The starting design is a 93-residue minibinder set against a histidine phosphatase family protein from Gammaproteobacteria.

Target sequence: MKHLILIRHAKSSWDNIYLTDFERPLAKRGIKDALLMEKFFINSGFEPDLILCSPANRTQQTYDIIFSNTYISSTIFENGLYHAGNAELINIIKANSKKINTLAIIGHNPSLHNLLIRLTKKDFKNFATSAIACLQIDLEWEKVEEANTELIFFKKPRDFKP

Starting binder sequence: SEPRRELRRLSERQKREFRRAVDEFLAMGNVSQRIDDIFYALKGQYLQIRVAANRAIGGNATDEELRRAYRESRRAFRELMRPVRALLREARQ

The binder's second helix makes most of the contacts. Its D36 and D37 pair with target lysines, its Y40, K43 and L47 lie over a hydrophobic patch formed by target I31, L35 and I65, and its R50, V51, N54 and R55 continue across a more mixed surface. From the first helix, K15 and R19 reach the target loop at S68 and N69. All structures and binding changes here come from a computational model, and none has been measured.

## Trial 1: R55Y

Binder R55 rests against target F22 and hydrogen-bonds to the backbone of target P55. Is R55Y a good idea or a bad idea for binding?

A bad idea, by prediction: binding drops sharply, and the variant has no reliable placement on the target. Tyrosine could suit an aromatic neighbour, but probably cannot reproduce arginine's backbone hydrogen bond. The starting design remains the baseline, the best design so far.

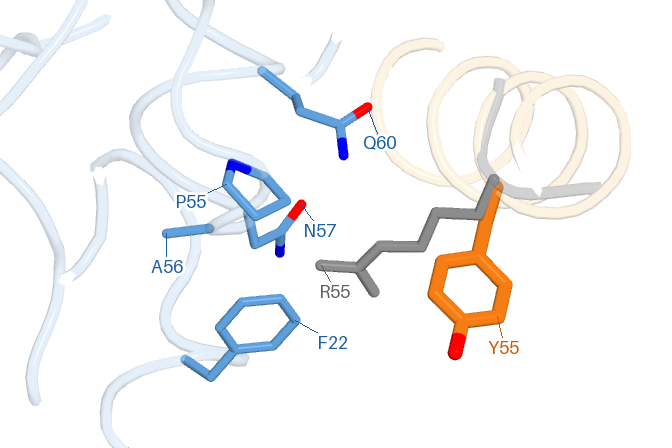
R55Y is overlaid on the earlier pose near target F22 and P55, with the old side chain gray, the new one orange and target residues blue. These views use one predicted model apiece and draw its polar contacts as dashes; the description keeps to bonds found in a majority of the models.

## Trial 2: R19K/D37L

Binder R19 touches and hydrogen-bonds to target N69, while binder D37 forms a salt bridge with target K28. What is the binding outcome of R19K/D37L?

A large predicted reduction, with no dependable bound structure. Lysine offers fewer hydrogen-bonding options than arginine, and leucine cannot pair with a charge. Either change could be responsible.

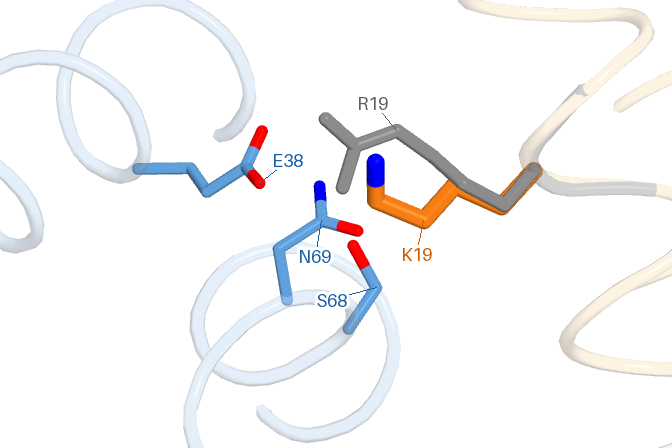
R19K is laid onto the earlier pose beside target E38, S68 and N69.

## Trial 3: D36K/N54T

Binder D36 bridges target K28 and K32, and binder N54 leans on target F77. Does D36K/N54T bind more tightly than the baseline?

No, it is predicted to bind far less tightly, and its position is uncertain. Placing a lysine beside two others plausibly turns attraction into repulsion, though the short, branched threonine may also contribute.

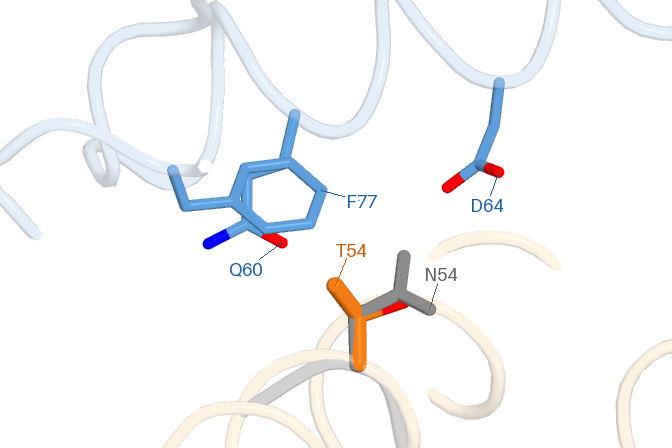
N54T is superimposed on the earlier pose near target Q60, D64 and F77.

## Trial 4: R55M

Binder R55 meets target F22 and the backbone of target P55. True or false: R55M would boost affinity?

False; predicted affinity falls steeply, and no clear arrangement emerges. Methionine keeps a long, flexible chain but has no side-chain hydrogen-bond donor. Together with R55Y, this suggests that packing alone is insufficient here.

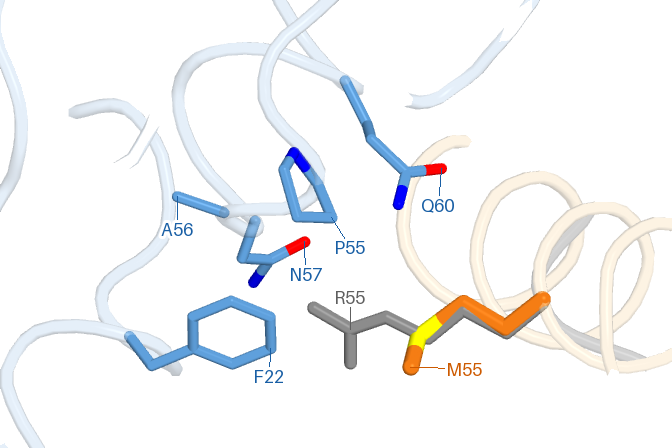
R55M is overlaid on the earlier pose beside target F22 and P55.

## Trial 5: L47F/N54Q

Binder L47 nestles among target I31, Q61 and I65, and binder N54 touches target F77. Where does L47F/N54Q stand relative to the baseline?

Far behind in modelled binding, without a trustworthy fit. Phenylalanine may be too bulky for the space leucine fills, but its effect cannot be separated from that of the longer amide at 54.

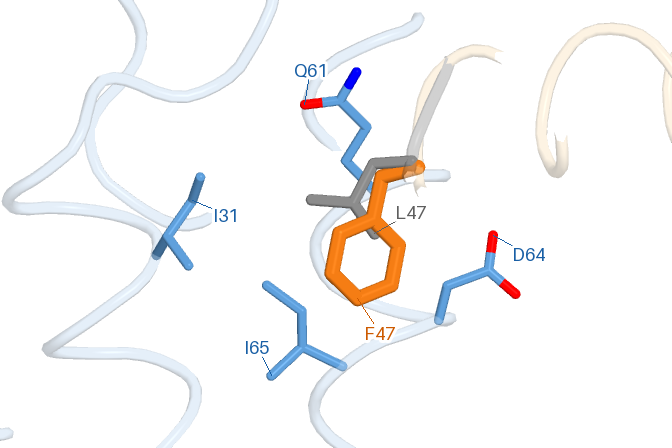
L47F is placed on the earlier pose among target I31, Q61 and I65.

## Trial 6: D36P

Binder D36, within the second helix, pairs with target K28 and K32. Is D36P a good idea or a bad one?

A bad one; computed binding drops heavily, and the complex is poorly defined. Proline removes the negative charge and lacks the backbone NH that a helix uses, so both charge pairing and helix shape may suffer.

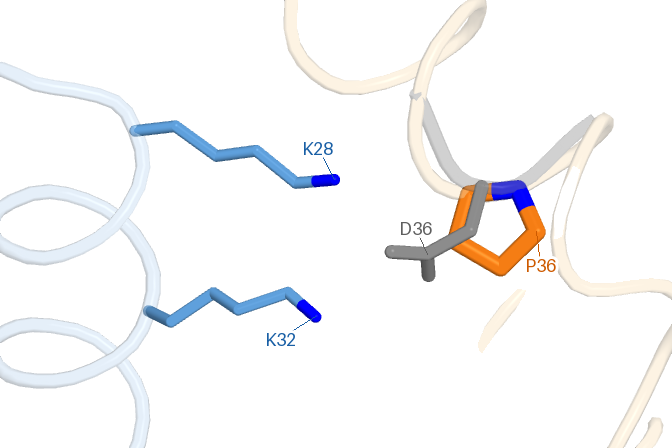
D36P is overlaid on the earlier pose next to target K28 and K32.

## Trial 7: Y40E/L47N

Binder Y40 lies against target K28, I31, K32 and L35, and binder L47 against target I31, Q61 and I65. What does Y40E/L47N do to binding?

It brings a large predicted reduction, leaving no credible placement. Both replacements are strongly polar and probably cover the hydrophobic patch poorly, although their separate costs are unknown.

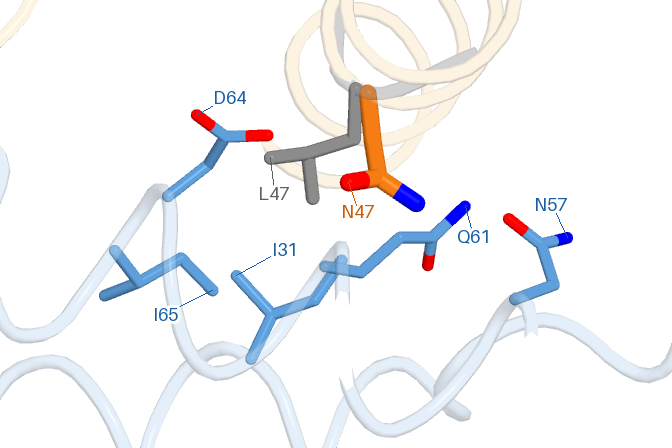
L47N is laid onto the earlier pose near target I31, Q61 and I65.

## Trial 8: N54F

Binder N54 contacts F77 on a target strand. Does the N54F variant hold the target more tightly than the baseline does?

No, much less tightly in the model, which finds no convincing complex. Two aromatic rings might seem well matched, but target Q60 and D64 are also nearby, and a rigid, nonpolar ring may suit them badly.

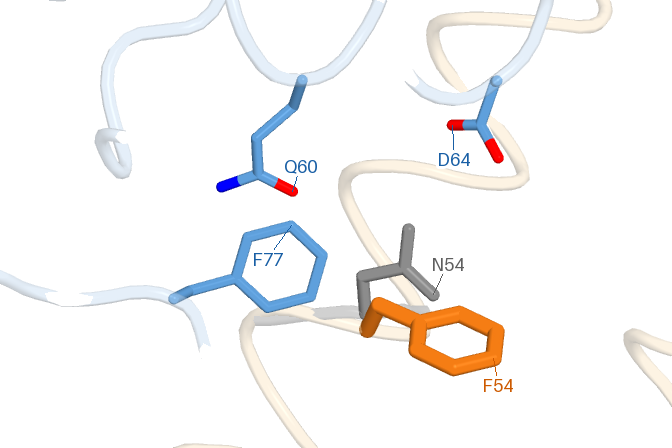
N54F is superimposed on the earlier pose with target Q60, D64 and F77.

## Trial 9: Q33R/Y40F

Binder Q33 only grazes target K28, while binder Y40 covers target K28, I31, K32 and L35. True or false: Q33R/Y40F would raise affinity?

False; expected affinity goes far down, and the binding geometry is unreliable. Losing tyrosine's hydroxyl could matter, as could adding positive charge near target K28. The contacts do not explain so large a loss.

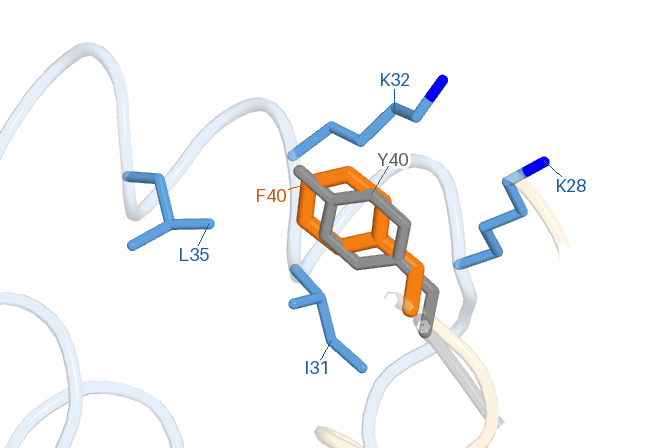
Y40F is shown with target K28, I31, K32 and L35.

## Trial 10: N54R

Binder N54 has target F77 as its only steady partner. Where does N54R stand against the baseline?

Far ahead in predicted binding. R54 keeps the contact with target F77 and adds packing against target Y63, a hydrogen bond to target Q60 and a salt bridge with target D64. Its long chain and charged tip appear to serve both the aromatic and polar parts of this site.

Elsewhere, binder D37 gains packing against target K28, binder D36 loses its bridge to that lysine, and binder K43 loses touch with target L35 and I65. N54R is carried forward in the new baseline.

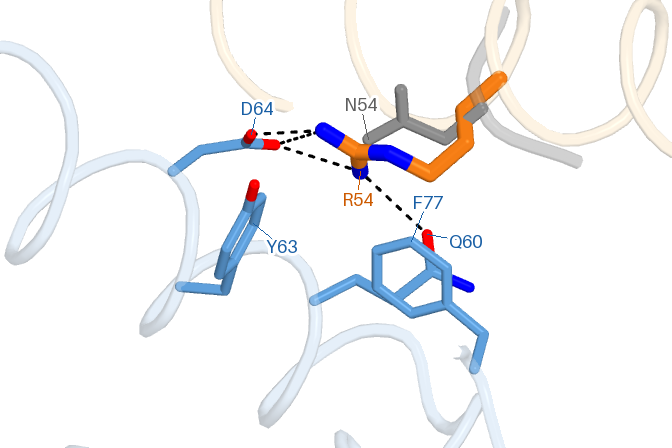
N54R is shown among target Q60, Y63, D64 and F77.

## Trial 11: D36L/D37Q

Binder D36 now pairs with target K32, and binder D37 with target K28. Is D36L/D37Q a good or bad move for binding?

A bad move; predicted binding falls a long way, with no settled orientation. Neutralising both acids removes the partners for these lysines, which is the likely cause, though neither mutation is isolated.

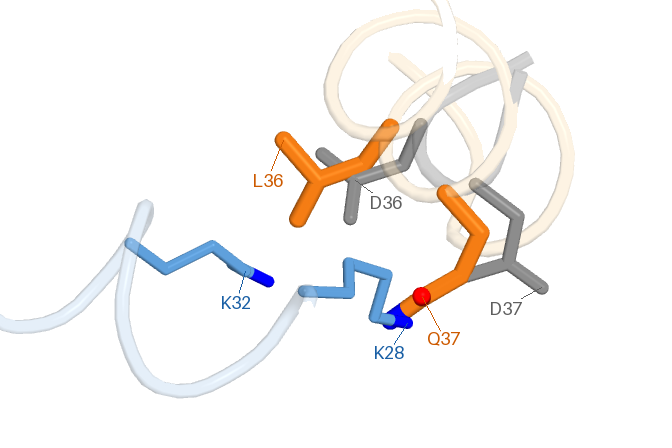
D36L/D37Q is overlaid on the earlier pose beside target K28 and K32.

## Trial 12: Y40E

In this baseline, binder Y40 presses against target K28, I31 and K32. What is the outcome of Y40E alone?

A large reduction in computed binding, and no dependable contacts to inspect. An acid near two lysines sounds attractive, but this position probably needs a broad surface against their carbon chains and target I31.

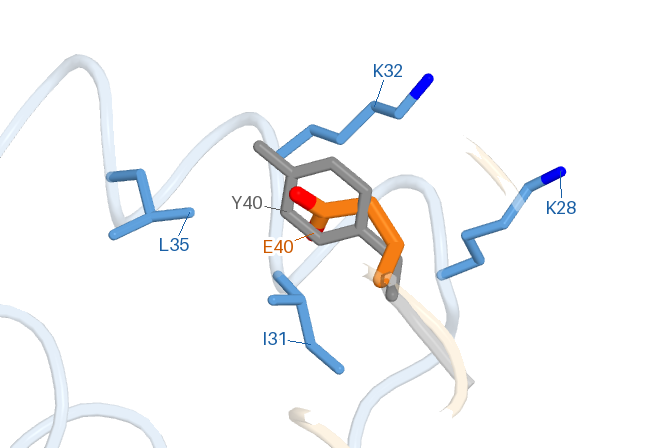
Y40E appears with target K28, I31, K32 and L35.

## Trial 13: D36E/R54Q

Binder D36 bridges to target K32, and binder R54 engages target Q60, Y63, D64 and F77. Does D36E/R54Q bind more tightly than the baseline?

No, far less tightly by prediction, with its placement unresolved. Glutamate preserves the charge at 36, whereas glutamine cannot form a salt bridge with target D64. That makes R54Q the likelier cause, without clearing the longer acid.

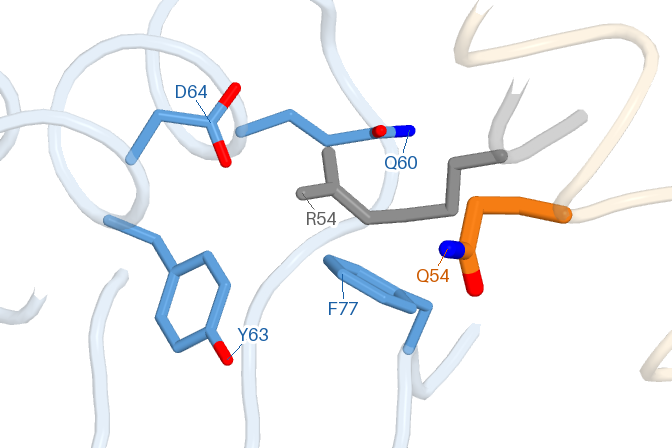
R54Q is shown beside target Q60, Y63, D64 and F77.

## Trial 14: P3A

Binder P3 sits at the beginning of the first helix and makes no lasting target contact. True or false: P3A would boost affinity?

False; predicted affinity stays about level. Alanine makes no lasting contact either, which probably explains the indifference. The baseline keeps P3.

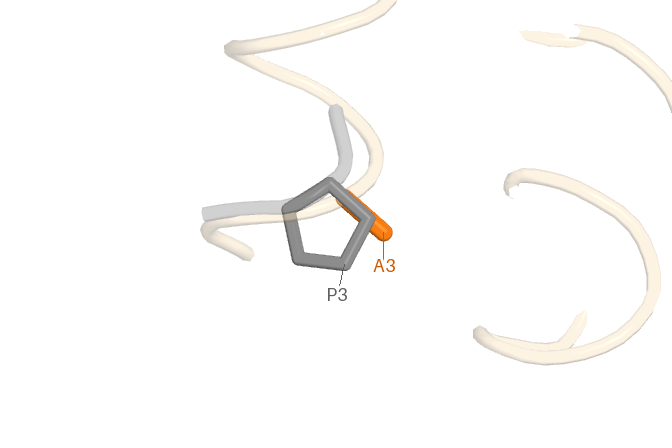
P3A is shown with no target residue close enough to draw.

## Trial 15: R19Q/D37L

Binder R19 now hydrogen-bonds to target N69 and the backbone of target S68, while binder D37 pairs with target K28. Where does R19Q/D37L stand relative to the baseline?

Far behind in the prediction, with no secure fit. A shorter glutamine may fail to reach the loop. However, this trial shares D37L with trial 2, so the lost salt bridge could account for both results.

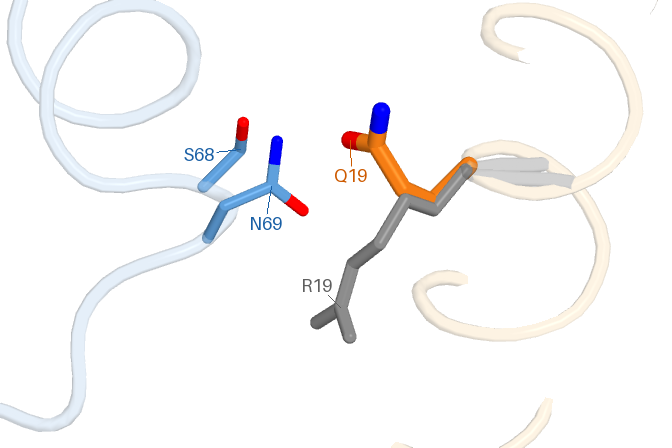
R19Q is laid onto the earlier pose near target S68 and N69.

## Trial 16: Q33R/K43F

Binder Q33 has no steady partner in this baseline, and binder K43 touches only target I31. Is Q33R/K43F a good idea or a bad idea?

A good idea; predicted affinity rises greatly. F43 spans target I31, L35 and I65, while R33 makes no persistent contact. Binder D36 regains its bridge to target K28, and binder D37 loses its packing there.

Replacing a charge with a nonpolar ring over the hydrophobic patch is a plausible explanation, but K43F is not tested alone, so the gain belongs to the pair. Both mutations join the baseline.

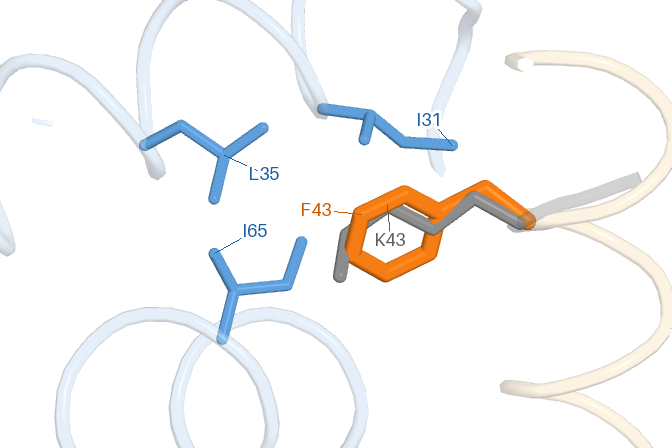
K43F is shown against target I31, L35 and I65.

## Trial 17: F43K/R54Y

Binder F43 covers target I31, L35 and I65, and binder R54 meets target Q60, Y63, D64 and F77. What is the binding outcome of F43K/R54Y?

A large predicted reduction, with no well-defined complex. Lysine returns a charge to the hydrophobic patch, and tyrosine gives up the salt bridge with target D64. Both may contribute.

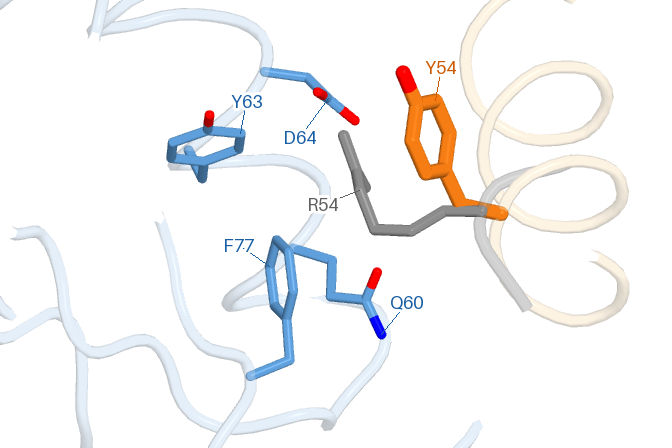
R54Y is overlaid on the earlier pose among target Q60, Y63, D64 and F77.

## Trial 18: R50T

Binder R50 lies against target D64 and forms a salt bridge with it. Does R50T bind more tightly than the baseline?

No, it is predicted to bind about as tightly. T50 still touches target D64 but loses the bridge, which may be dispensable because binder R54 pairs with the same acid. The baseline keeps R50.

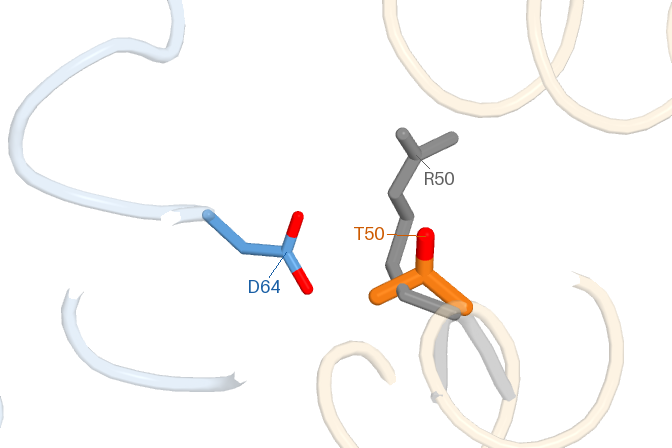
R50T is shown next to target D64.

## The resulting design

The best design is that of trial 16, carrying Q33R/K43F/N54R. Its predicted binding is far better than the starting design's, and its interface is modelled with confidence.

Final binder sequence: SEPRRELRRLSERQKREFRRAVDEFLAMGNVSRRIDDIFYALFGQYLQIRVAARRAIGGNATDEELRRAYRESRRAFRELMRPVRALLREARQ

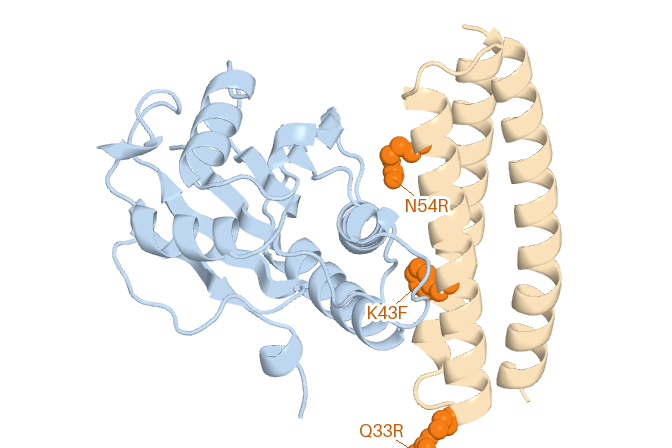
The whole final complex shows the target in pale blue and the binder in pale orange, with side chains changed from the start as orange spheres.

The predictions favor a helix with a hydrophobic centre and charged flanks. Binder Y40, F43 and L47 cover target I31, L35 and I65. On one side, acids at binder 36 and 37 meet target K28 and K32. On the other, binder R54 combines packing, hydrogen bonding and charge pairing, while binder R55 reaches the backbone of target P55. Binder R19 adds a hold on the target loop, though its importance is never isolated. Binder positions 3 and 50 tolerate the replacements tried.

Single mutations argue against proline at binder 36, glutamate at 40, phenylalanine at 54, and tyrosine or methionine at 55. Paired mutations suggest, less certainly, keeping both acids, the tyrosine at 40 and the leucine at 47. Overall, the predictions favor nonpolar bulk at binder 43, where the target is hydrophobic, and arginine at 54 and 55, where aromatic and polar partners lie together.